Fitting an antibody to an AsnC family transcriptional regulator

How can an antibody cover a greasy patch without stranding the polar groups around it? That is the problem posed by a mostly helical site on an AsnC family transcriptional regulator from Robiginitomaculum sp., where hydrophobic side chains lie among acids and amides.

Target sequence: MSAALDKLDVKILDVIQHDASLNSKSIGERVGLSSSPCYRRIKRMEDDGIVEQRVARLSRRDLGFRFGAFVEIKLKQPNYNNIIMFELAMLALPEVLLCRGVSGDVDFILHVVTLELSQFDVFLHSNILSMDIVSGVSSRVIVRCTKDSVVLPLKYIDV

Starting antibody Fv: VH: EVQLVESGGGLVQPGGSLRLSCAASGFRRRSLVHHWVRQAPGKGLEWVASIILYYDQAYYADSVKGRFTISADTSKNTAYLQMNSLRAEDTAVYYCARNSYGGSGLAMAYWGQGTLVTVSS VL: DIQMTQSPSSLSASVGDRVTITCRASQSNINGAAWYQQKPGKAPKLLIYSNSYLASGVPSRFSGSRSGTDFTLTISSLQPEDFATYYCQQLNDPPIWTFGQGTKVEIK

This is the structural model for those sequences.
């Protein structure tokens, strides 16, 4: 696997993580490459999995997703099978934006979004509290979203 | 366009072996779960085996446990089903299937065209 | 052992009819059902996942619901392209995927 990055690759990544709509010519102009070598570098990084996807970020507020919570989950028995079953169930739920296994006194933290509180309550009872393997659920309602970034601090990469 | 293409089916005698392959193309993200599902002529769907790649964990229907082995090669984006000690009741069209992140949950969102396995003397 | 009992095994209906197909699971702790459509000589096609979520590109006349261990697929106004065989499917604990035996929907 020839996944070694050079300084131009990192500059390209920094450009595209801030604006994925730019074409290879525009990206090249910003990093000092012509269109063709810029395209080849981007294609390589996509094929290698370094660029996972190019997607739009949507405004949850403007689209009416006004309720969000972090949900802490405790399993009755956090054995390997129950962990797999819980994670598979969360993959099935479009309201669950994130599912993270964590260390400490709970087993998972979810990020759940709905249009309103009543939908969140229905969501929990129908999909989480109904699961036999779940022993505890604690919700932390999100009251303010000051920062929600996927931008990586690429200056820390030693190339 | 996402595609799954099965290959490796054919005619085999009882007690024989076959290896099925499922080559994938057009996927933007690696699937979490790869499945094999079979359908005997004129019959319903029967789940055969699944592998959960993140855990490298395979699960099998009781009817094939100990005889069939599912595996995957993520570098080739291909899943396999090794079928040993084949019996007449294993005769079926074999489909591979995969889930889709964010668009189908755990459900089998993508299916191949199927490959026929016939086990007879 | 988790079993999915699908009913009816077949039905005859006319264009415009409301069609209801039921699956009953043998255990109460199943995490959700999916529904598939299959036409002769073709691979199955996903319609519904997680009980009630419509798969991409599936017409809104299809809907799914759950009540306890009973899962229901409903076609609100049957169209000519809907004559097919329908299967329910669930993921169980431990992880096994179980299909119902199928329901064939035929022209009356």
């Amino acid at each position: 696997m020839s996944a070694a990055l050079d300084k131009l690759d990192v500059k390209i990544l920094d450009v595209i993580q801030h604006d994925a709509s730019l074409n290879s010519k525009s990206i090249g102009e910003r990093v000092g490459l012509s269109s063709s070598p810029c395209y080849r570098r981007i294609k390589r990084m996509e094929d290698d999995g370094i660029v996972e996807q190019r997607v739009a970020r949507l405004s949850r507020r403007d689209l009416g997703f006004r309720f969000g919570a972090f949900v802490e989950i405790k399993l009755k028995q956090p054995n390997y099978n129950n962990i797999i079953m819980f994670e598979l169930a969360m993959l099935a739920l479009p309201e669950v934006l994130l599912c993270r296994g964590v260390s400490g006194d709970v087993d998972f933290i979810l990020h759940v979004v709905t249009l309103e509180l009543s939908q969140f309550d229905v969501f929990l009872h129908s999909n989480i509290l109904s699961m036999d393997i779940v022993s505890g659920v604690s919700s932390r309602v999100i009251v303010r979203c000051t920062k929600d970034s996927v931008v990586l601090p690429l200056k820390y990469i030693d190339v | 366009e996402v595609q799954l293409v099965e290959s490796g089916g054919g005619l085999v005698q009882p007690g024989g072996s076959l290896r099925l392959s499922c080559a994938a193309s057009g996927f933007r993200r690696r699937s979490l779960v790869h499945h094999w599902v079979r359908q005997a002529p004129g019959k319903g769907l029967e789940w055969v085996a699944s592998i959960i790649l993140y855990y490298d964990q395979a699960y099998y229907a009781d009817s094939v446990k100990g005889r069939f082995t599912i595996s995957a090669d993520t570098s080739k984006n291909t899943a396999y089903l090794q079928m040993n000690s084949l019996r007449a009741e294993d005769t079926a069209v074999y489909y591979c299937a995969r889930n889709s992140y964010g668009g189908s949950g755990l459900a089998m969102a993508y299916w191949g065209q199927g490959t026929l396995v016939t086990v007879s003397s | 052992d988790i079993q999915m009992t699908q009913s009816p095994s077949s039905l005859s209906a006319s264009v415009g009819d409301r069609v209801t197909i039921t699956c009953r699971a043998s255990q109460s702790n199943i995490n959700g059902a999916a529904w598939y459509q299959q036409k002769p000589g073709k691979a199955p096609k996903l319609l519904i996942y997680s009980n009630s979520y419509l798969a991409s590109g599936v017409p809104s006349r299809f809907s799914g619901s759950r009540s306890g261990t009973d899962f229901t697929l409903t076609i609100s106004s049957l169209q000519p392209e809907d004559f097919a065989t329908y299967y329910c499917q669930q993921l169980n604990d431990p992880p096994i995927w179980t299909f119902g035996q199928g329901t064939k929907v035929e022209i009356k």

Nothing here is measured in a lab: the structures are computed, and each outcome is a model's judgment of the interface. H: and L: mark the binder's heavy and light chains, and unprefixed residues are the target's. Numbering is sequential along each chain.

Design 1. Problem: Would I regret ordering H:G105M with L:Y49I? Solution: Probably; predicted binding is far worse, so the starting design remains the running best. H:G105 in CDR-H3 grazes L91 and A92, while the framework residue L:Y49 brushes P94. The variant cannot be placed reliably. Methionine may crowd the helix, but either substitution could be responsible.

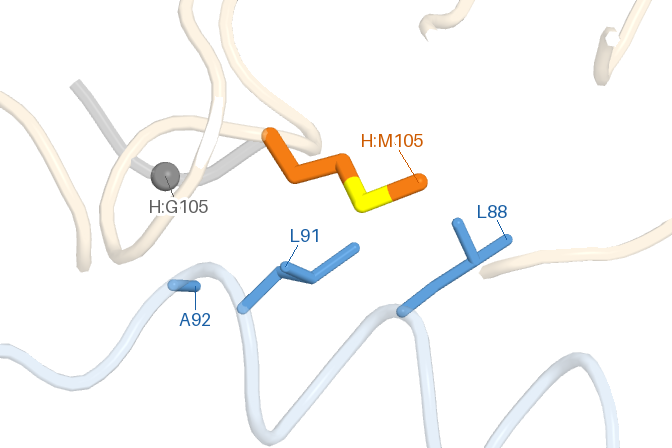
H:G105M is laid onto the earlier pose near L88, L91 and A92, with the old side chain gray, the new one orange and target residues blue. In every panel, a dashed line is a polar contact in that particular model; some don't hold up in repeat predictions, and the text doesn't count them.

Design 2. Problem: How does H:Y55H with L:P94Y fare against the running best? Solution: It is predicted to fare worse. H:Y55 in CDR-H2 rests against Y80, I84 and E87 and hydrogen bonds to E87, whereas L:P94 in CDR-L3 only skims M85. No dependable pose emerges, so it is only an inference that histidine is too short or the new tyrosine disturbs its loop.

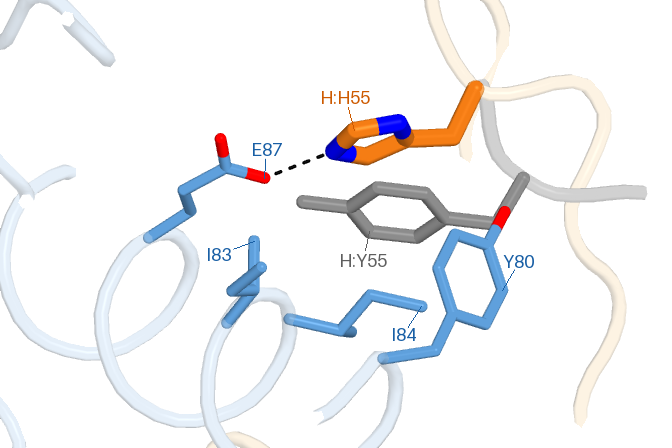
H:Y55H is shown with Y80, I83, I84 and E87.

Design 3. Problem: Plainly, does L:L91F help or harm binding? Solution: It harms predicted binding greatly. L:L91 in CDR-L3 sits against L88, and with phenylalanine there the model finds no convincing arrangement. Both side chains are hydrophobic, which suggests that the ring's size or shape is at fault.

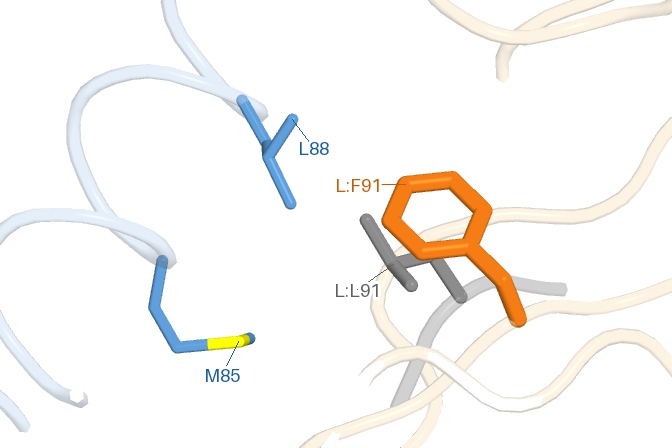
L:L91F is shown with M85 and L88.

Design 4. Problem: Is H:Q57W a substitution I'd regret? Solution: Probably; modelled binding gets much worse. H:Q57 in CDR-H2 makes only glancing contact with Y80. Tryptophan may be too bulky here, although the variant's pose is too uncertain to show it.

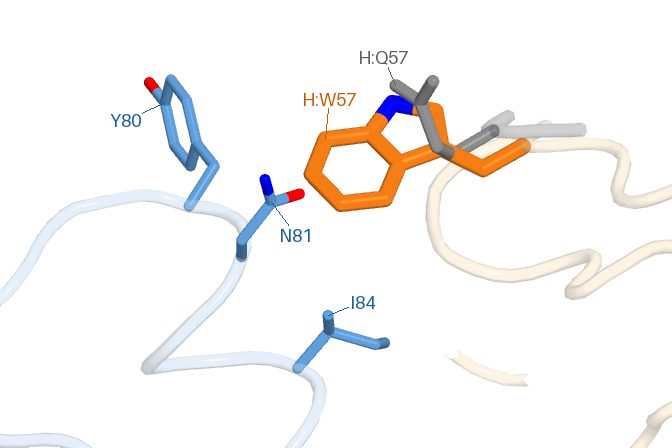
H:Q57W is shown with Y80, N81 and I84.

Design 5. Problem: How does L:G32F compare with the running best? Solution: It fares better in the prediction and becomes the running best. The CDR-L1 glycine has no lasting contact, but phenylalanine lies against A89, A92 and L93, and L:P95 now reaches L88. The ring probably helps by covering nonpolar surface that glycine leaves bare.

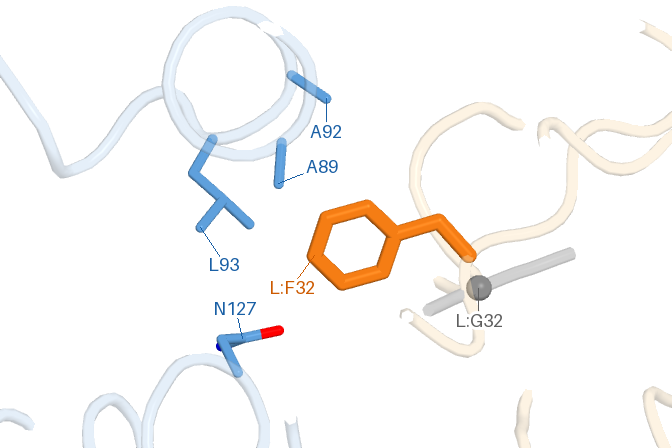
L:G32F is shown with A89, A92, L93 and N127.

Design 6. Problem: Does H:L32Y with H:L106N help or harm? Solution: Neither, really; predicted binding is about the same, and the pair is not kept. In CDR-H1, tyrosine retains leucine's contact with L91, adds E87 and L88, and hydrogen bonds to E87. In CDR-H3, H:N106 gives up L91 but stays against L88 and bonds to its backbone. The pose shifts, and lost packing, including that of L:I30 on M85 and M131, may cancel the gains.

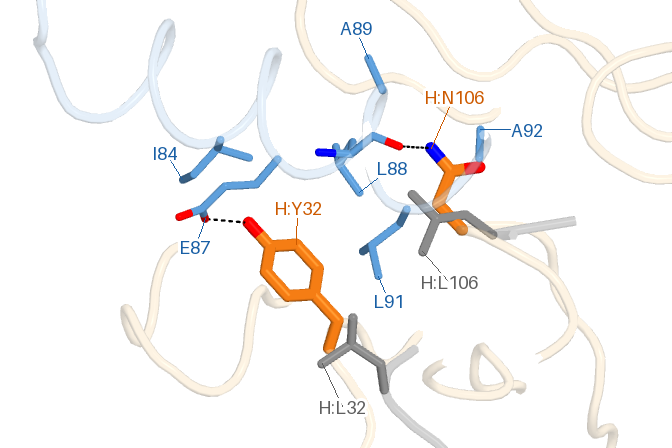
H:L106N and H:L32Y are shown with I84, E87, L88, L91 and A92.

Design 7. Problem: Would I be sorry to order H:L32Y with H:I52V? Solution: No; predicted binding improves, and both substitutions are carried forward. H:Y32 again extends from L91 to E87 and L88, hydrogen bonding to E87. In CDR-H2, valine touches I84 where isoleucine touched L88, while H:Y55 gains packing on Y80 and I83, and H:Q57 on I84. The smaller residue may let this loop settle against the helix, but the credit cannot be divided.

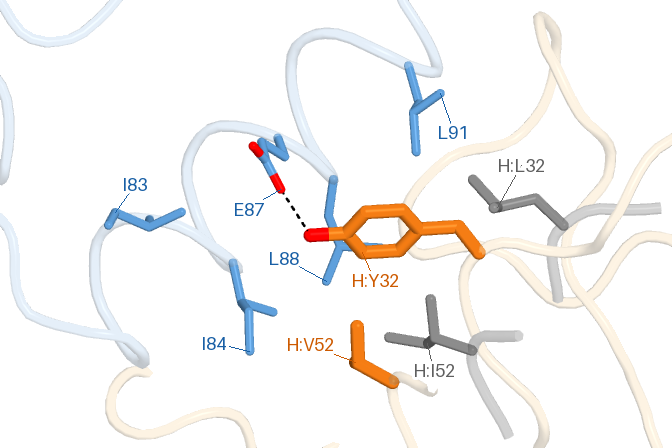
H:L32Y and H:I52V are shown with I83, I84, E87, L88 and L91.

Design 8. Problem: How does H:Y32L with L:D93Y fare? Solution: Far worse than the running best, by prediction. Leucine loses the tyrosine's hydrogen bond and all its steady packing, while L:Y93 in CDR-L3 simply touches M85 as aspartate did. Losing hold of E87, L88 and L91 is a plausible cause, though it is not tested alone.

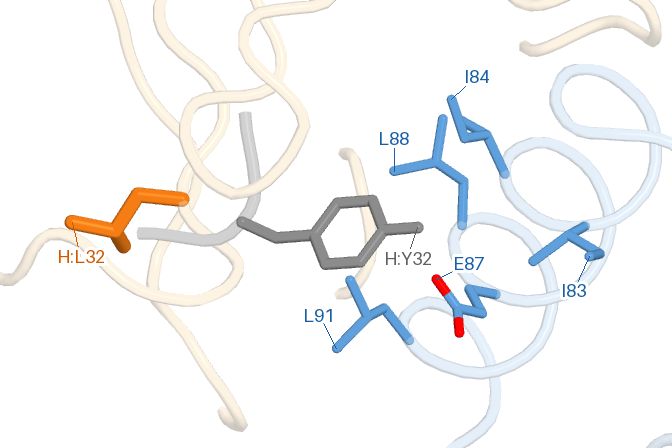
H:Y32L is shown with I83, I84, E87, L88 and L91.

Design 9. Problem: Is H:G102T a help or a harm? Solution: A large harm to computed binding. This CDR-H3 position trades a faint contact with L91 for a faint one with Q53, and the contacts do not explain so large a drop. The loop may need a backbone shape that glycine adopts more easily.

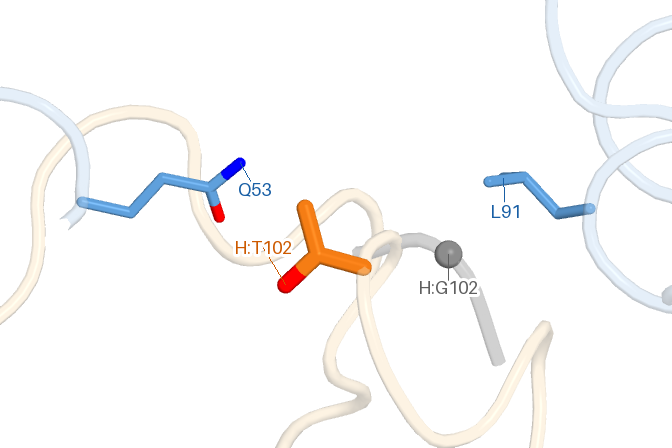
H:G102T is shown with Q53 and L91.

Design 10. Problem: Would I regret choosing H:Y59S with L:P95L? Solution: Probably; expected binding falls sharply. H:Y59 in CDR-H2 hydrogen bonds to N81 and leans on I84, and serine does neither. In CDR-L3, leucine meets I84 in place of proline's N81 and M85. Both substitutions abandon N81, which may contribute to the loss.

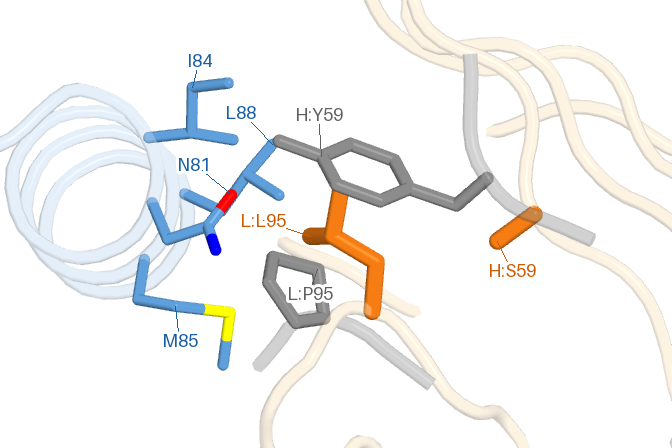
L:P95L and H:Y59S are shown with N81, I84, M85 and L88.

Design 11. Problem: How does L:N31F with L:D93R do against the running best? Solution: It does worse in the model. In CDR-L1, phenylalanine covers S130 and M131, where asparagine only grazed S130. Arginine keeps the M85 contact and adds a salt bridge to D132. However, the binder shifts and H:Y32 lets go of E87 and L88, so the new peripheral contacts seem to cost more valuable central ones.

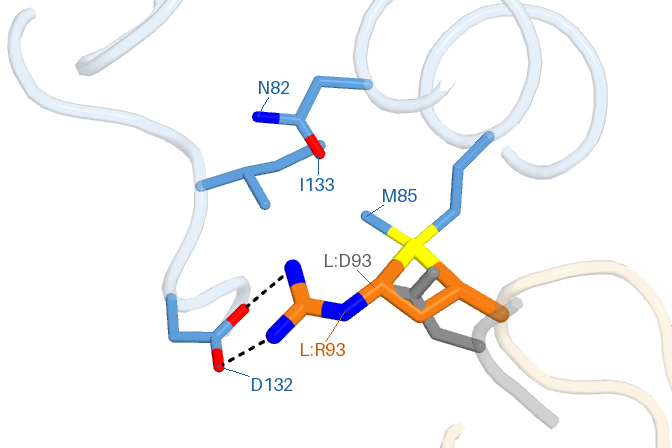
L:D93R is shown with N82, M85, D132 and I133, the old binder laid onto the new pose.

Design 12. Problem: Put plainly, does H:R29D with H:Y32L help or harm? Solution: It harms predicted binding. H:R29 in CDR-H1 forms a salt bridge with E52, and H:Y32 holds E87, L88 and L91; neither replacement keeps a steady contact. The pose moves, and CDR-H2 loses some packing. Repulsion between aspartate and E52, the missing ring, or both could be responsible.

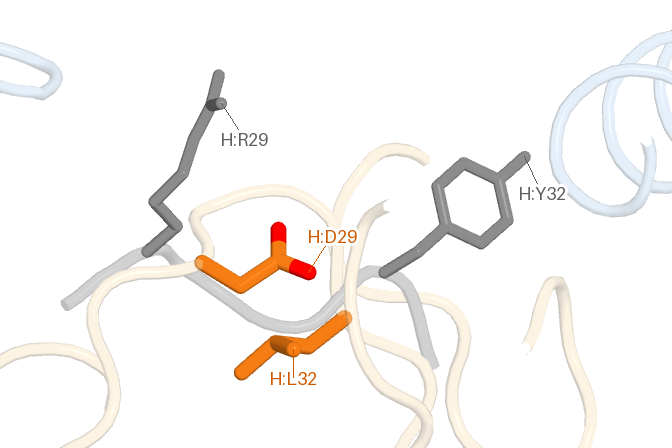
H:Y32L and H:R29D are shown with the old binder laid onto the new pose and no target residue within drawing range.

Design 13. Problem: Is H:R28N with H:L106N an order I'd regret? Solution: No; modelled binding improves, making this the running best. In CDR-H1, arginine's packing on E52 gives way to light contact with E46, V51 and E52, and the H:R29 salt bridge disappears. H:N106 hydrogen bonds to the backbone of L88, a residue the leucine by now hardly reaches, and L:S50 gains packing on A92. The backbone bond may help, but it also forms in design 6 without a net gain, so any benefit appears to depend on context.

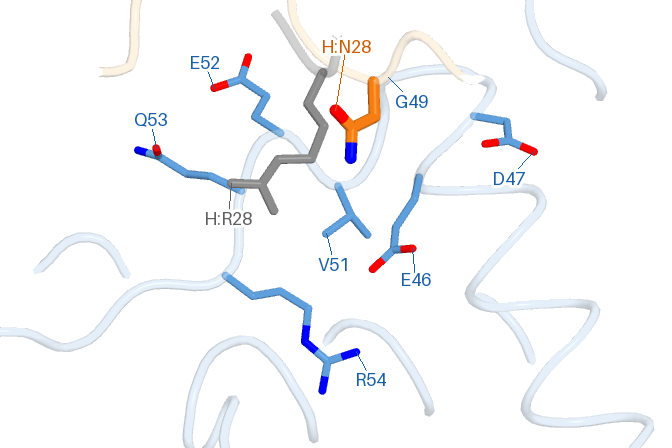
H:R28N is shown with E46, D47, V51, E52 and their neighbours.

Design 14. Problem: Briefly, how does H:Q57K with L:D93Y fare? Solution: Its predicted binding is worse than the running best's. Lysine keeps glutamine's contact with I84. Tyrosine keeps M85, adds N81 and hydrogen bonds to N82, but L:P95 comes away from M85. That loss or the added net positive charge may matter; the contacts give no clear answer.

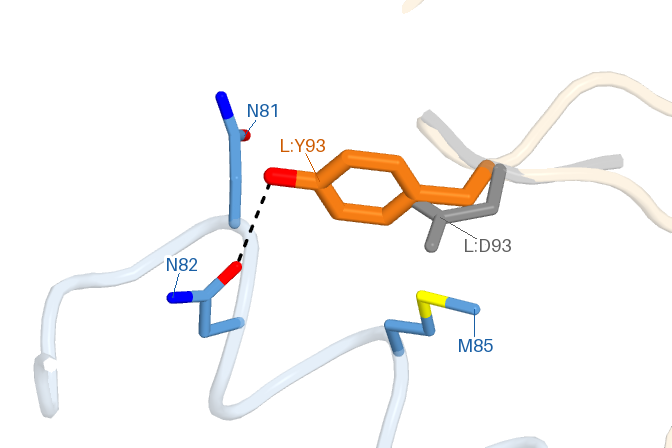
L:D93Y is shown with N81, N82 and M85.

Design 15. Problem: Does H:Y59Q with L:S50M help or harm binding? Solution: It harms predicted binding severely. Glutamine only brushes N81, losing tyrosine's bond there and its contact with I84. In CDR-L2, methionine gives up serine's bond to the A92 backbone and spreads over A89, A92 and L93. The pose shifts, L:F32 leaves A89 and A92, and H:N106 loses its backbone bond. Methionine may be competing for a patch that is already occupied.

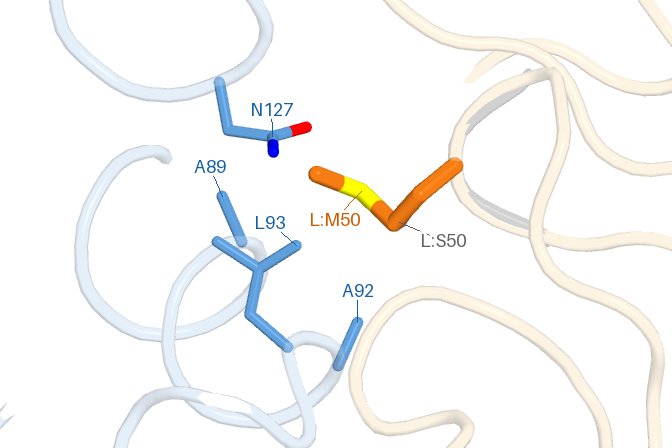
L:S50M is shown with A89, A92, L93 and N127, the old binder laid onto the new pose.

The best overall is design 13, carrying H:R28N, H:L32Y, H:I52V, H:L106N and L:G32F. It is predicted to bind far better than the start, with moderate confidence in its modelled interface.

Final sequence: VH: EVQLVESGGGLVQPGGSLRLSCAASGFNRRSYVHHWVRQAPGKGLEWVASIVLYYDQAYYADSVKGRFTISADTSKNTAYLQMNSLRAEDTAVYYCARNSYGGSGNAMAYWGQGTLVTVSS VL: DIQMTQSPSSLSASVGDRVTITCRASQSNINFAAWYQQKPGKAPKLLIYSNSYLASGVPSRFSGSRSGTDFTLTISSLQPEDFATYYCQQLNDPPIWTFGQGTKVEIK

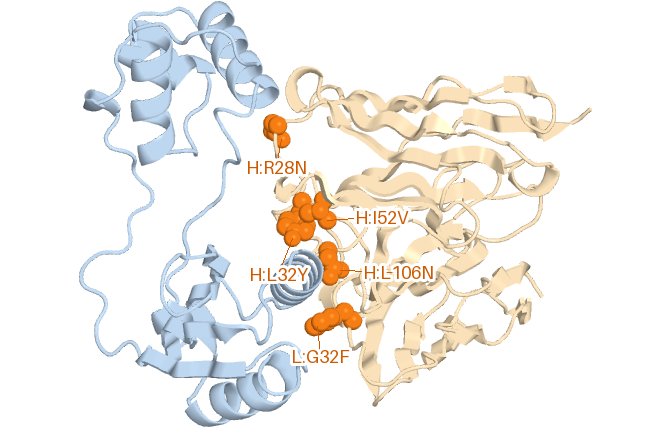
The whole final complex is shown with the target pale blue, the binder pale orange and side chains that differ from the start as orange spheres.

What does this target want? The predictions favor covering the stretch from Y80 to P94 with side chains that combine packing and hydrogen bonding. Tyrosines suit H:32 and H:55, which bond to E87, and H:59, which bonds to N81. Phenylalanine at L:32 covers A89, A92 and L93, and is the only gain traced to a single substitution. Modestly sized residues fill the gaps: H:V52 and H:Q57 on I84, L:L91 on M85 and L88, and L:D93 and L:P95 on M85. Further rings, L:W97, H:Y101 and L:Y53, meet L88, L91 and P94 respectively, while the small polar H:N106 and L:S50 bond to the target's backbone.

The predictions disfavor phenylalanine at L:91, tryptophan at H:57 and threonine in place of H:G102. Less certainly, since these come in pairs, they disfavor removing the hydrogen-bonding tyrosines or enlarging L:D93 and L:S50. Extra contacts appear to be a poor bargain when they loosen the hold on the central helix.